Designing a minibinder against Avd

The target is the bacterial diversity-generating retroelement protein Avd.

Target sequence: MVELSRMEVRADDVIQYGYIAVKQFPKSEKFVLATRITDTMWELAALISSAIDAQYNSDKIKLMKEADRELRKLRIMVRNSMKLGFLPFKKYEHWSKLNDELGRMIGAWMRQISNRKG

Starting binder sequence: MTRNELIAAAQQAWRDGDRERAFDLAQQALKKAFFEPLDPDDPMDDEEREEFAEVMQERLRPFLEKKGERGVRIAIRVLQKRARAVEAREAAAQ

Computed backbone of the complex, before any changes:
């Protein structure tokens, strides 16, 4: 895996585990909440990919802020899935760890880009 | 076609400039991947798994249409990661 794509690897991990996790949902929720969650995960991955490819640091920061907002939406839906009893605590815990790690990487990347501005 | 063959075909179609075929093949690969349990505690029976796969495929369609090449690339990468995870679990079970 290319070092510059390490954040993309973590976003892919979130998606892969998310599909495992939403299988636990009641059938009715698989067509409503699960689709909202999967849409959010794919958008998050796309924003990260776009930010990595962006030419200018200002665009990278803008896209990473959008990614951070998508990740916040994901965290809320994941927590609510557990609170509502759709998702076992162990799966919630693992998914949350992946999401939190990705969030720390987004924040660190934005700080690094900001420090490199001339 | 197997998941891996569909992934390879999607990549080739994209290189050939056949966007619609690449999109279709990536969706087929993702649908097939959703039938493959990654975790032994998968609660779905075959009927629910088929319905789940159809719903997830339909949600993926607008993402791929909107994101184009980027969307296809990301989908293939996720599919490849899942394929490796399934292979690793099968090897560990031997």

All structures and binding outcomes described here come from computer models, and none has been measured.

The first design makes the change R59I in the binder's third helix, where Arg59 lies against the target's Thr35 and forms a salt bridge with its Asp39. Predicted binding is much weaker, and the starting sequence remains the working design. The model cannot place the altered binder reliably, so its new contacts are unknown. Isoleucine cannot pair with an acid, and the missing bridge is a plausible cause.

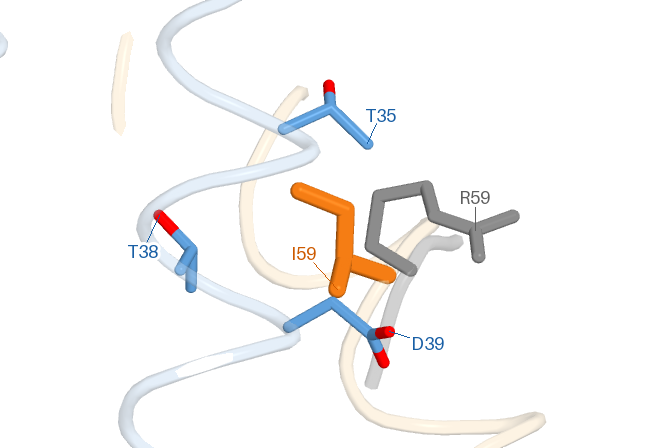
R59I beside the target's Thr35, Thr38 and Asp39, with the old side chain in gray, the new one in orange and target residues in blue. Dashes in these pictures mark polar contacts in a single prediction; the text goes by what most predictions agree on, which may be fewer bonds.

A75R alters the fourth helix, where Ala75 sits against the target's Trp42. The change is predicted to destabilize the complex greatly and is dropped. Despite its size, the arginine hardly reaches Trp42, and the binder's Phe52 loses contact with the target's Lys23. A long, charged side chain probably fits poorly where a methyl group met the ring.

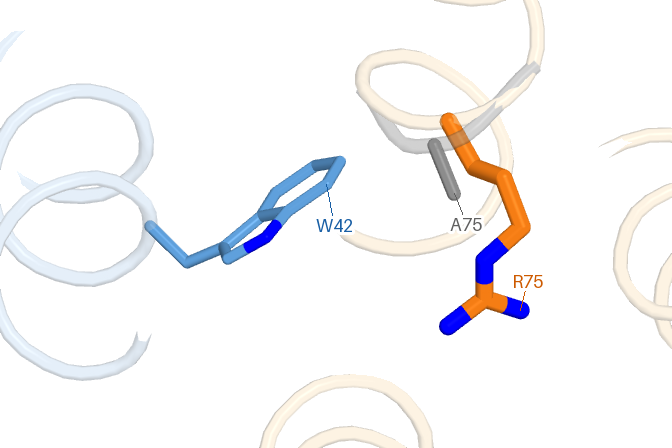
A75R and the target's Trp42.

Farther along that helix, R82D replaces an arginine that has a backbone hydrogen bond with the target's Gln16 and lies near the like-charged Lys23. Predicted binding is weaker, so Arg82 stays. The aspartate only grazes Gln16, and the binder's Lys81 also loses hold of that residue. The contacts with Gln16 seem to be worth more than relief from the charge repulsion.

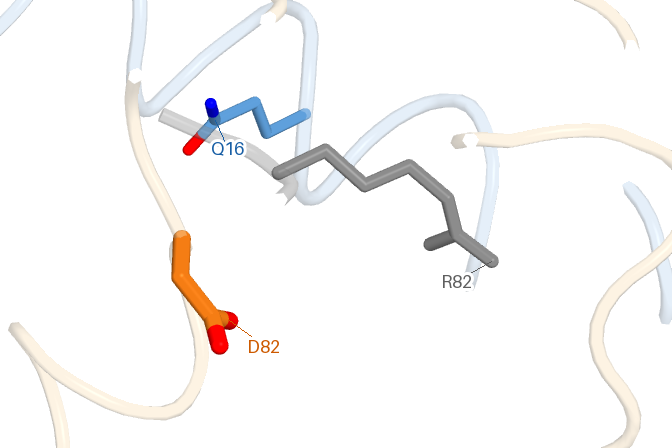
R82D near the target's Gln16, with the old binder laid onto the new pose.

F52E changes a third-helix phenylalanine that rests against the target's Val22, Lys23 and Lys30. This is predicted to destabilize the complex severely, and it is not kept. Glutamate forms a salt bridge with Lys30 but gives up the other two contacts, while the binder's loop loses links to the target's Lys23, Gln24 and Lys91. Lysines have long hydrocarbon stems, so this patch probably suits a nonpolar partner better than its charge suggests.

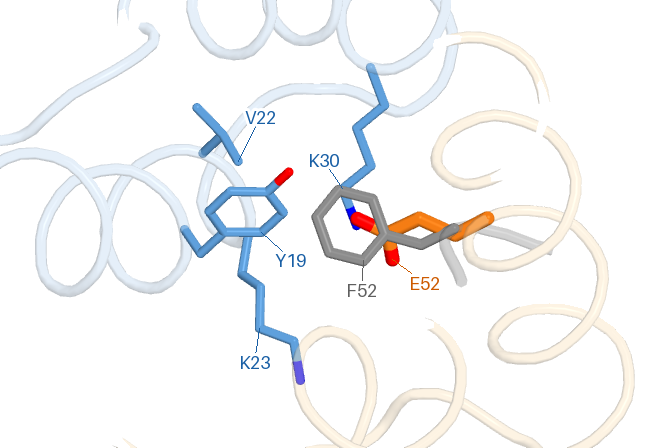
F52E among the target's Tyr19, Val22, Lys23 and Lys30.

One turn along, M56Q replaces a methionine that touches the target's Tyr19, Ala34, Thr35 and Thr38. Predicted binding is about the same, and the working design keeps Met56. Glutamine contacts only Tyr19 and Thr38, but it hydrogen bonds to both. Those bonds to the two hydroxyl-bearing residues may offset the lost nonpolar contact.

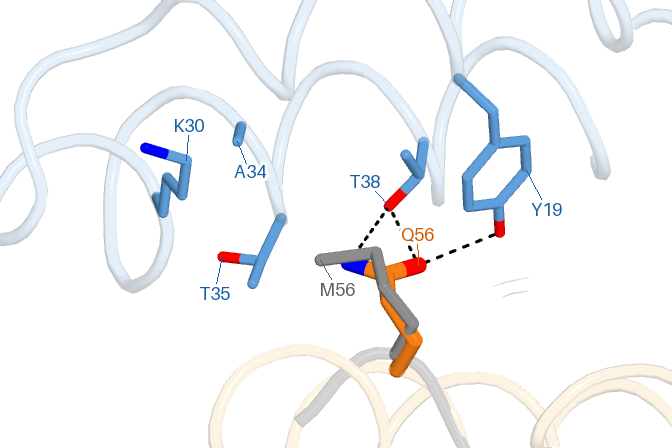
M56Q with the target's Tyr19, Lys30, Ala34, Thr35 and Thr38.

P43S falls in the loop before the third helix, where Pro43 leans on the target's Lys23 and Gln24. The change is predicted to stabilize the complex and becomes part of the working design. Serine makes no lasting contact with the target. The binder's Phe34 now reaches Lys23, although its Arg49 comes near that same positive charge and its Asp41 loses a backbone hydrogen bond with Gln24. These contacts do not clearly explain the gain, but a loop freed of proline's rigidity may settle more easily.

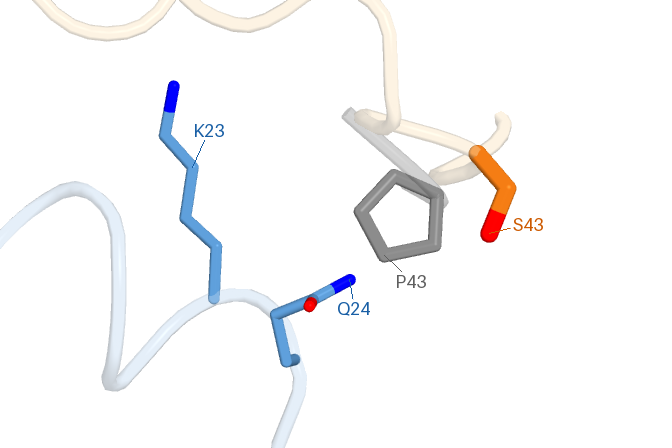
P43S next to the target's Lys23 and Gln24.

In the third helix, F63L replaces a ring that lies against the target's Trp42 and Ala46. Predicted binding is weaker, and Phe63 is retained. Leucine touches the target's Asp39 in place of those two residues, and contacts shift around the binder's second helix and loop. Hydrophobicity alone seems insufficient here, with an aromatic ring better shaped to meet the tryptophan.

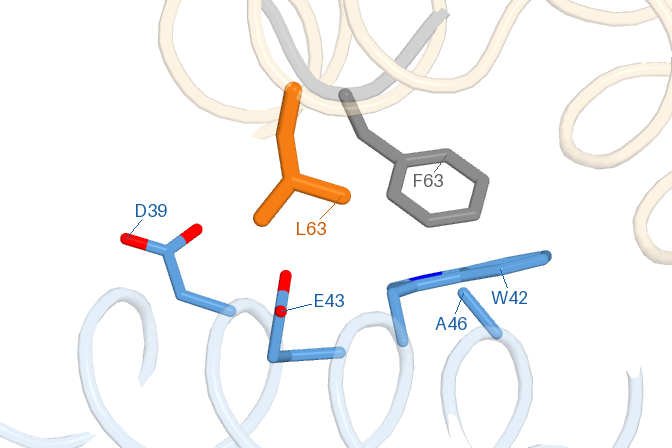
F63L with the target's Asp39, Trp42, Glu43 and Ala46.

The next design tries K67H near the end of the same helix, where Lys67 forms a salt bridge with the target's Glu43 and touches its Ala46. Predicted binding is stronger, so His67 joins Ser43 in the working design. Histidine keeps the Ala46 contact and hydrogen bonds to Glu43, perhaps serving both neighbors with a less mobile side chain. Elsewhere, the binder's Phe34 and Phe35 gain contacts around the target's Gln16 and Tyr19, while its Leu38 and Asp39 each lose one. The same shifts accompany F63L, so they are unlikely to account for the gain by themselves.

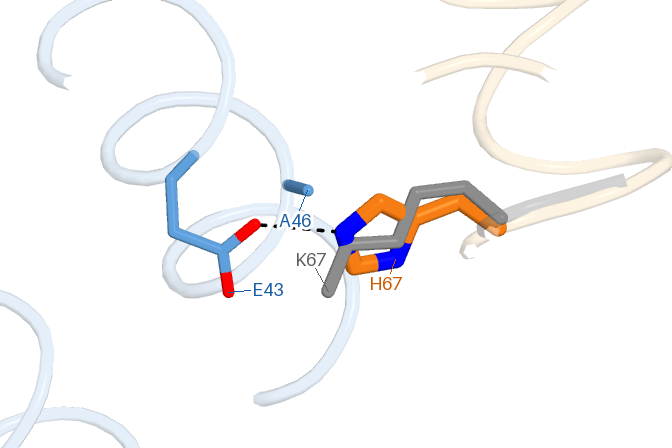
K67H beside the target's Glu43 and Ala46.

A75K returns to the fourth-helix alanine facing the target's Trp42. It is predicted to destabilize the complex markedly and is discarded. Lysine does touch Trp42, but the binder's Leu30 and Phe35 come away from the target's Tyr19, and its Phe34 from Gln16. Taken with A75R, this suggests there is little tolerance for a long, positive side chain here, although size and charge cannot be separated.

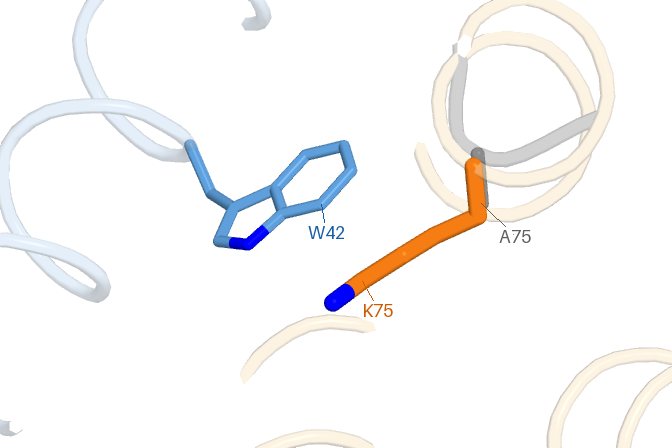
A75K and the target's Trp42.

F52D revisits the third-helix phenylalanine, which now touches the target's Ala34 as well as Val22, Lys23 and Lys30. Predicted binding is weaker, leaving the working design as it is. Aspartate holds only Lys30, through a salt bridge and direct contact, and the binder's Phe35 loses the target's Tyr19 and Lys23. Two more salt bridges form from the binder's loop, yet charge pairing again appears to be a poor substitute for a nonpolar side chain at position 52.

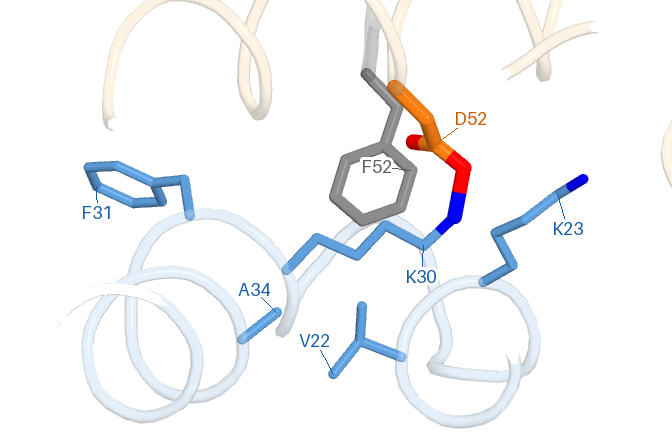
F52D among the target's Val22, Lys23, Lys30, Phe31 and Ala34.

In the second helix, F35A trims a phenylalanine that contacts the target's Tyr19 and Lys23. The change is predicted to destabilize the complex and is not carried forward. Alanine has no consistent contact with the target, and the binder's neighboring Phe34 slips off Gln16. The ring probably both covers target surface and helps position its neighbor.

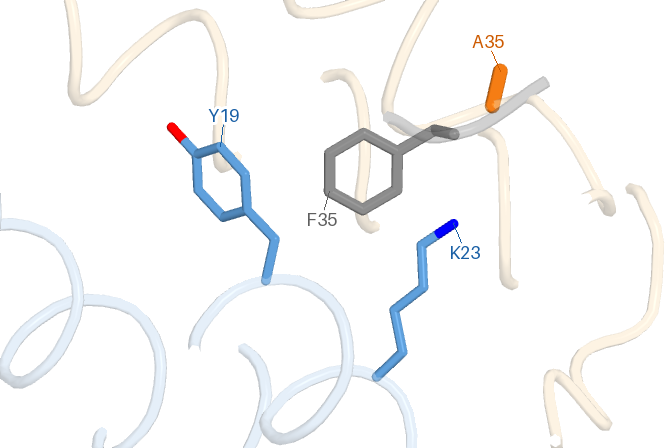
F35A near the target's Tyr19 and Lys23.

R70K swaps one basic residue for another in the fourth helix. Arg70 touches the target's Ala46, Ser49 and Ser50, hydrogen bonds to both serines and forms a salt bridge with Asp53. Predicted binding is essentially unchanged, and the arginine stays. Lysine gives up Ala46 and the hydrogen bond to Ser50 but preserves the rest, which suggests that a positive charge reaching Asp53 and Ser49 is enough.

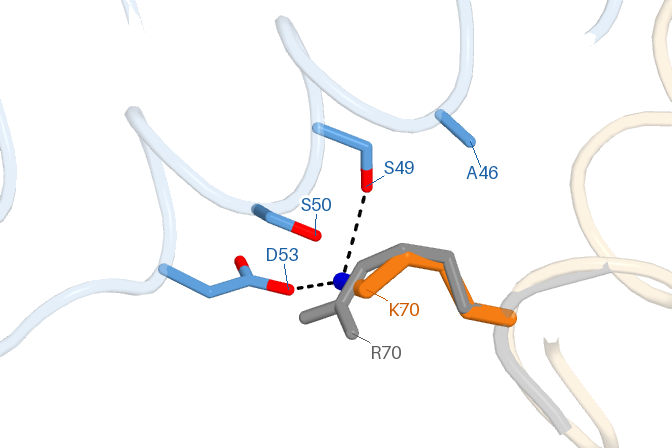
R70K with the target's Ala46, Ser49, Ser50 and Asp53.

F63Y adds a hydroxyl to the third-helix ring that meets the target's Trp42 and Ala46. The predicted stability of the complex is much as before, so the change is not adopted. Tyrosine keeps Trp42 but not Ala46, and the binder's Arg73 and Arg77 lose some contacts. Set beside F63L, this points to an aromatic ring against Trp42 as the important feature.

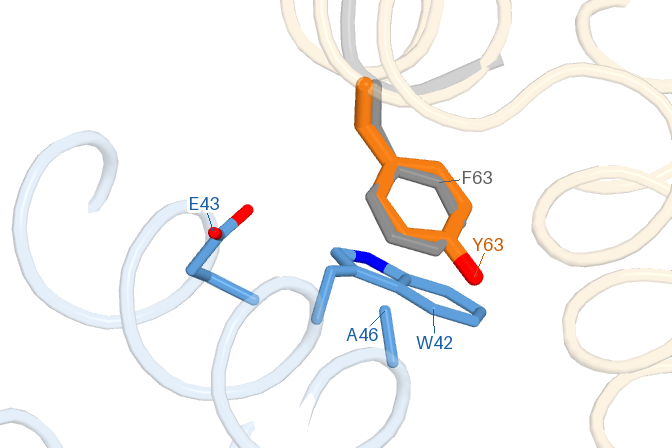
F63Y beside the target's Trp42, Glu43 and Ala46.

L60A shortens another third-helix residue in contact with the target's Trp42. Predicted binding is far weaker, and Leu60 remains. Alanine no longer holds the tryptophan. The binder's Leu30 now touches Trp42 instead of Tyr19, and its Phe34 and Phe35 each lose a contact. Removing the leucine likely leaves a gap whose effects spread to the second helix.

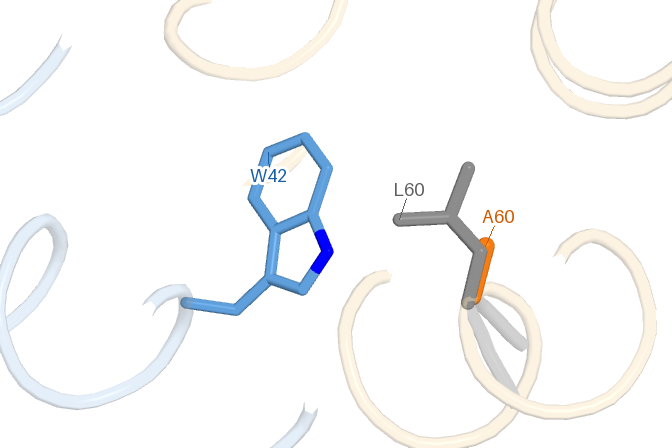
L60A and the target's Trp42.

F34K alters the second helix, where Phe34 lies against the target's Gln16 and Tyr19 and has a backbone hydrogen bond with Lys23. It is predicted to destabilize the complex sharply and is set aside. Lysine finds no stable partner, the binder's Phe35 loses Lys23, and the binder's Asp39 loses both Ile20 and its salt bridge with Lys23. The ring probably anchors this stretch, and a positive charge near Lys23 may add to the cost.

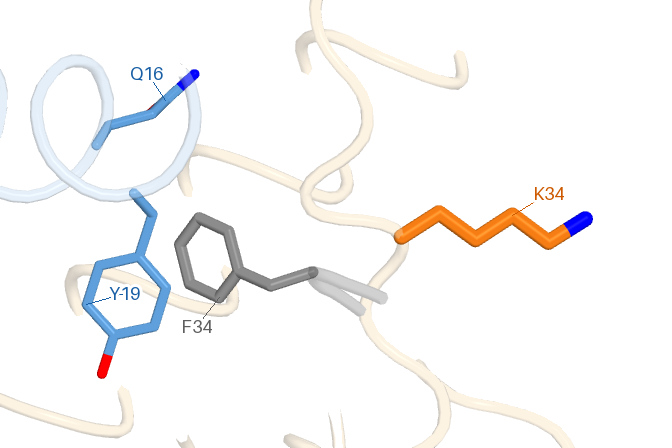
F34K near the target's Gln16 and Tyr19.

With F52L, leucine takes the place of the third-helix ring that contacts the target's Val22, Lys23, Lys30 and Ala34. Predicted binding is about level with the working design, which keeps Phe52. Leucine rests against the target's Lys30 and Phe31. Since both acids weaken predicted binding and leucine does not, the position seems to need hydrophobic bulk more than an aromatic ring.

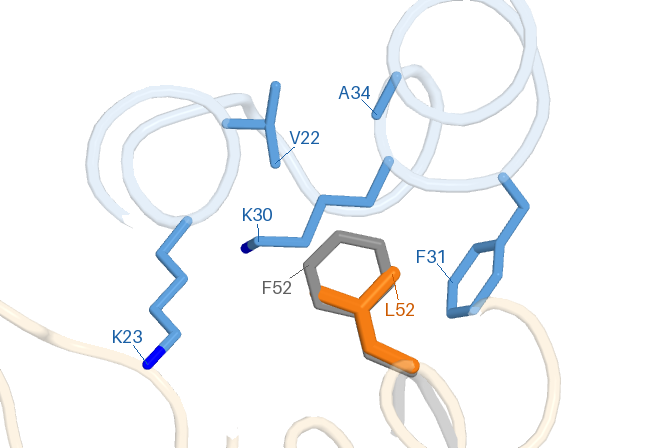
F52L among the target's Val22, Lys23, Lys30, Phe31 and Ala34.

Next door, E51Q removes the charge from a glutamate that touches the target's Phe31. Predicted binding shows no real change, and Glu51 is kept. Glutamine makes the same contact. The starting binder's salt bridge from this position to the target's Lys27 is already absent in the working design, so the charge probably has little to contribute.

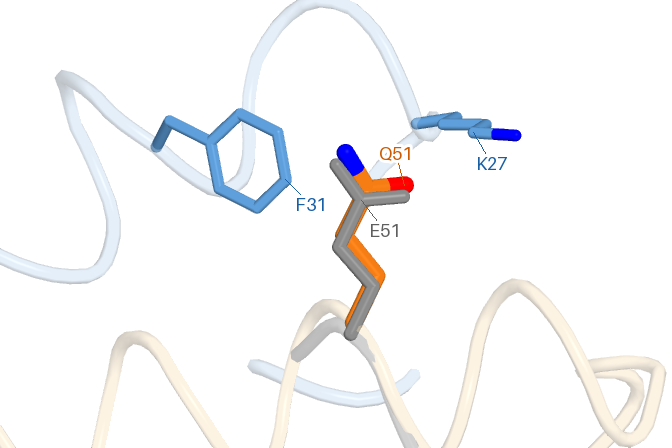
E51Q with the target's Lys27 and Phe31.

In the fourth helix, K81S replaces a lysine that forms a salt bridge with the target's Asp13 and lies along its Gln16. The change is predicted to destabilize the complex and is left out. Serine loses the bridge and scarcely brushes Gln16, and the binder's Arg82 loses its backbone hydrogen bond with that glutamine. Both the reach and the charge of lysine are likely useful here.

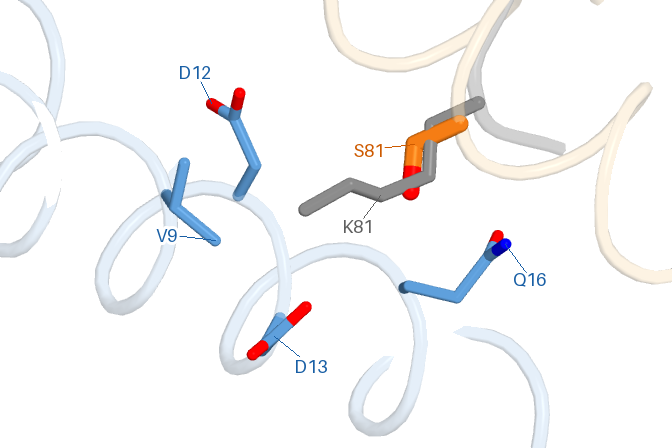
K81S near the target's Val9, Asp12, Asp13 and Gln16.

L30Y enlarges a second-helix leucine that touches the target's Tyr19. Predicted binding is about the same, so Leu30 stays. Tyrosine keeps the contact, adds a hydrogen bond to Tyr19 and also reaches the target's Trp42. However, the binder's Met56 loses Tyr19 and two loop contacts disappear, so the gains and losses may cancel.

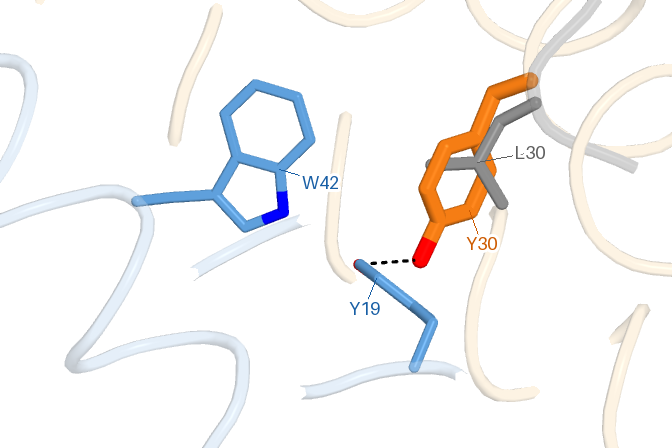
L30Y with the target's Tyr19 and Trp42.

The best design overall carries P43S and K67H. Its predicted binding is much stronger than that of the starting binder, and its interface is modelled with confidence.

Final binder sequence: MTRNELIAAAQQAWRDGDRERAFDLAQQALKKAFFEPLDPDDSMDDEEREEFAEVMQERLRPFLEKHGERGVRIAIRVLQKRARAVEAREAAAQ

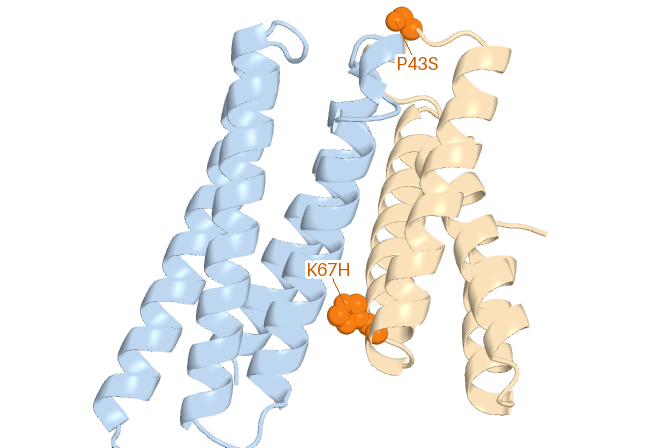
The whole final complex, with the target in pale blue, the binder in pale orange and the side chains that differ from the start as orange spheres.

The predictions favor close nonpolar contact at two places on Avd. Around the target's Trp42, the binder does best with leucine's bulk at 60, an aromatic ring at 63 and a small alanine at 75. Around the target's Tyr19, Lys23 and Lys30, it benefits from phenylalanines at 34 and 35 and from phenylalanine or leucine at 52.

Polar contacts complete the modelled interface. The binder's Arg59 pairs with the target's Asp39, Lys81 with Asp13, and arginine or lysine at 70 with Asp53, while Arg82 helps hold Gln16. Histidine is preferred to lysine at 67, opposite the target's Glu43, and serine to proline at loop position 43. Glutamine at 51 or 56 and tyrosine at 30 are tolerated without a predicted gain.

The predictions argue against charged residues at the nonpolar sites, namely acids at 52, lysine at 34 and long basic side chains at 75, even where a new salt bridge forms. They also disfavor shrinking 35 or 60 to alanine, replacing the ring at 63 with leucine, and giving up the long basic residues at 59, 81 and 82.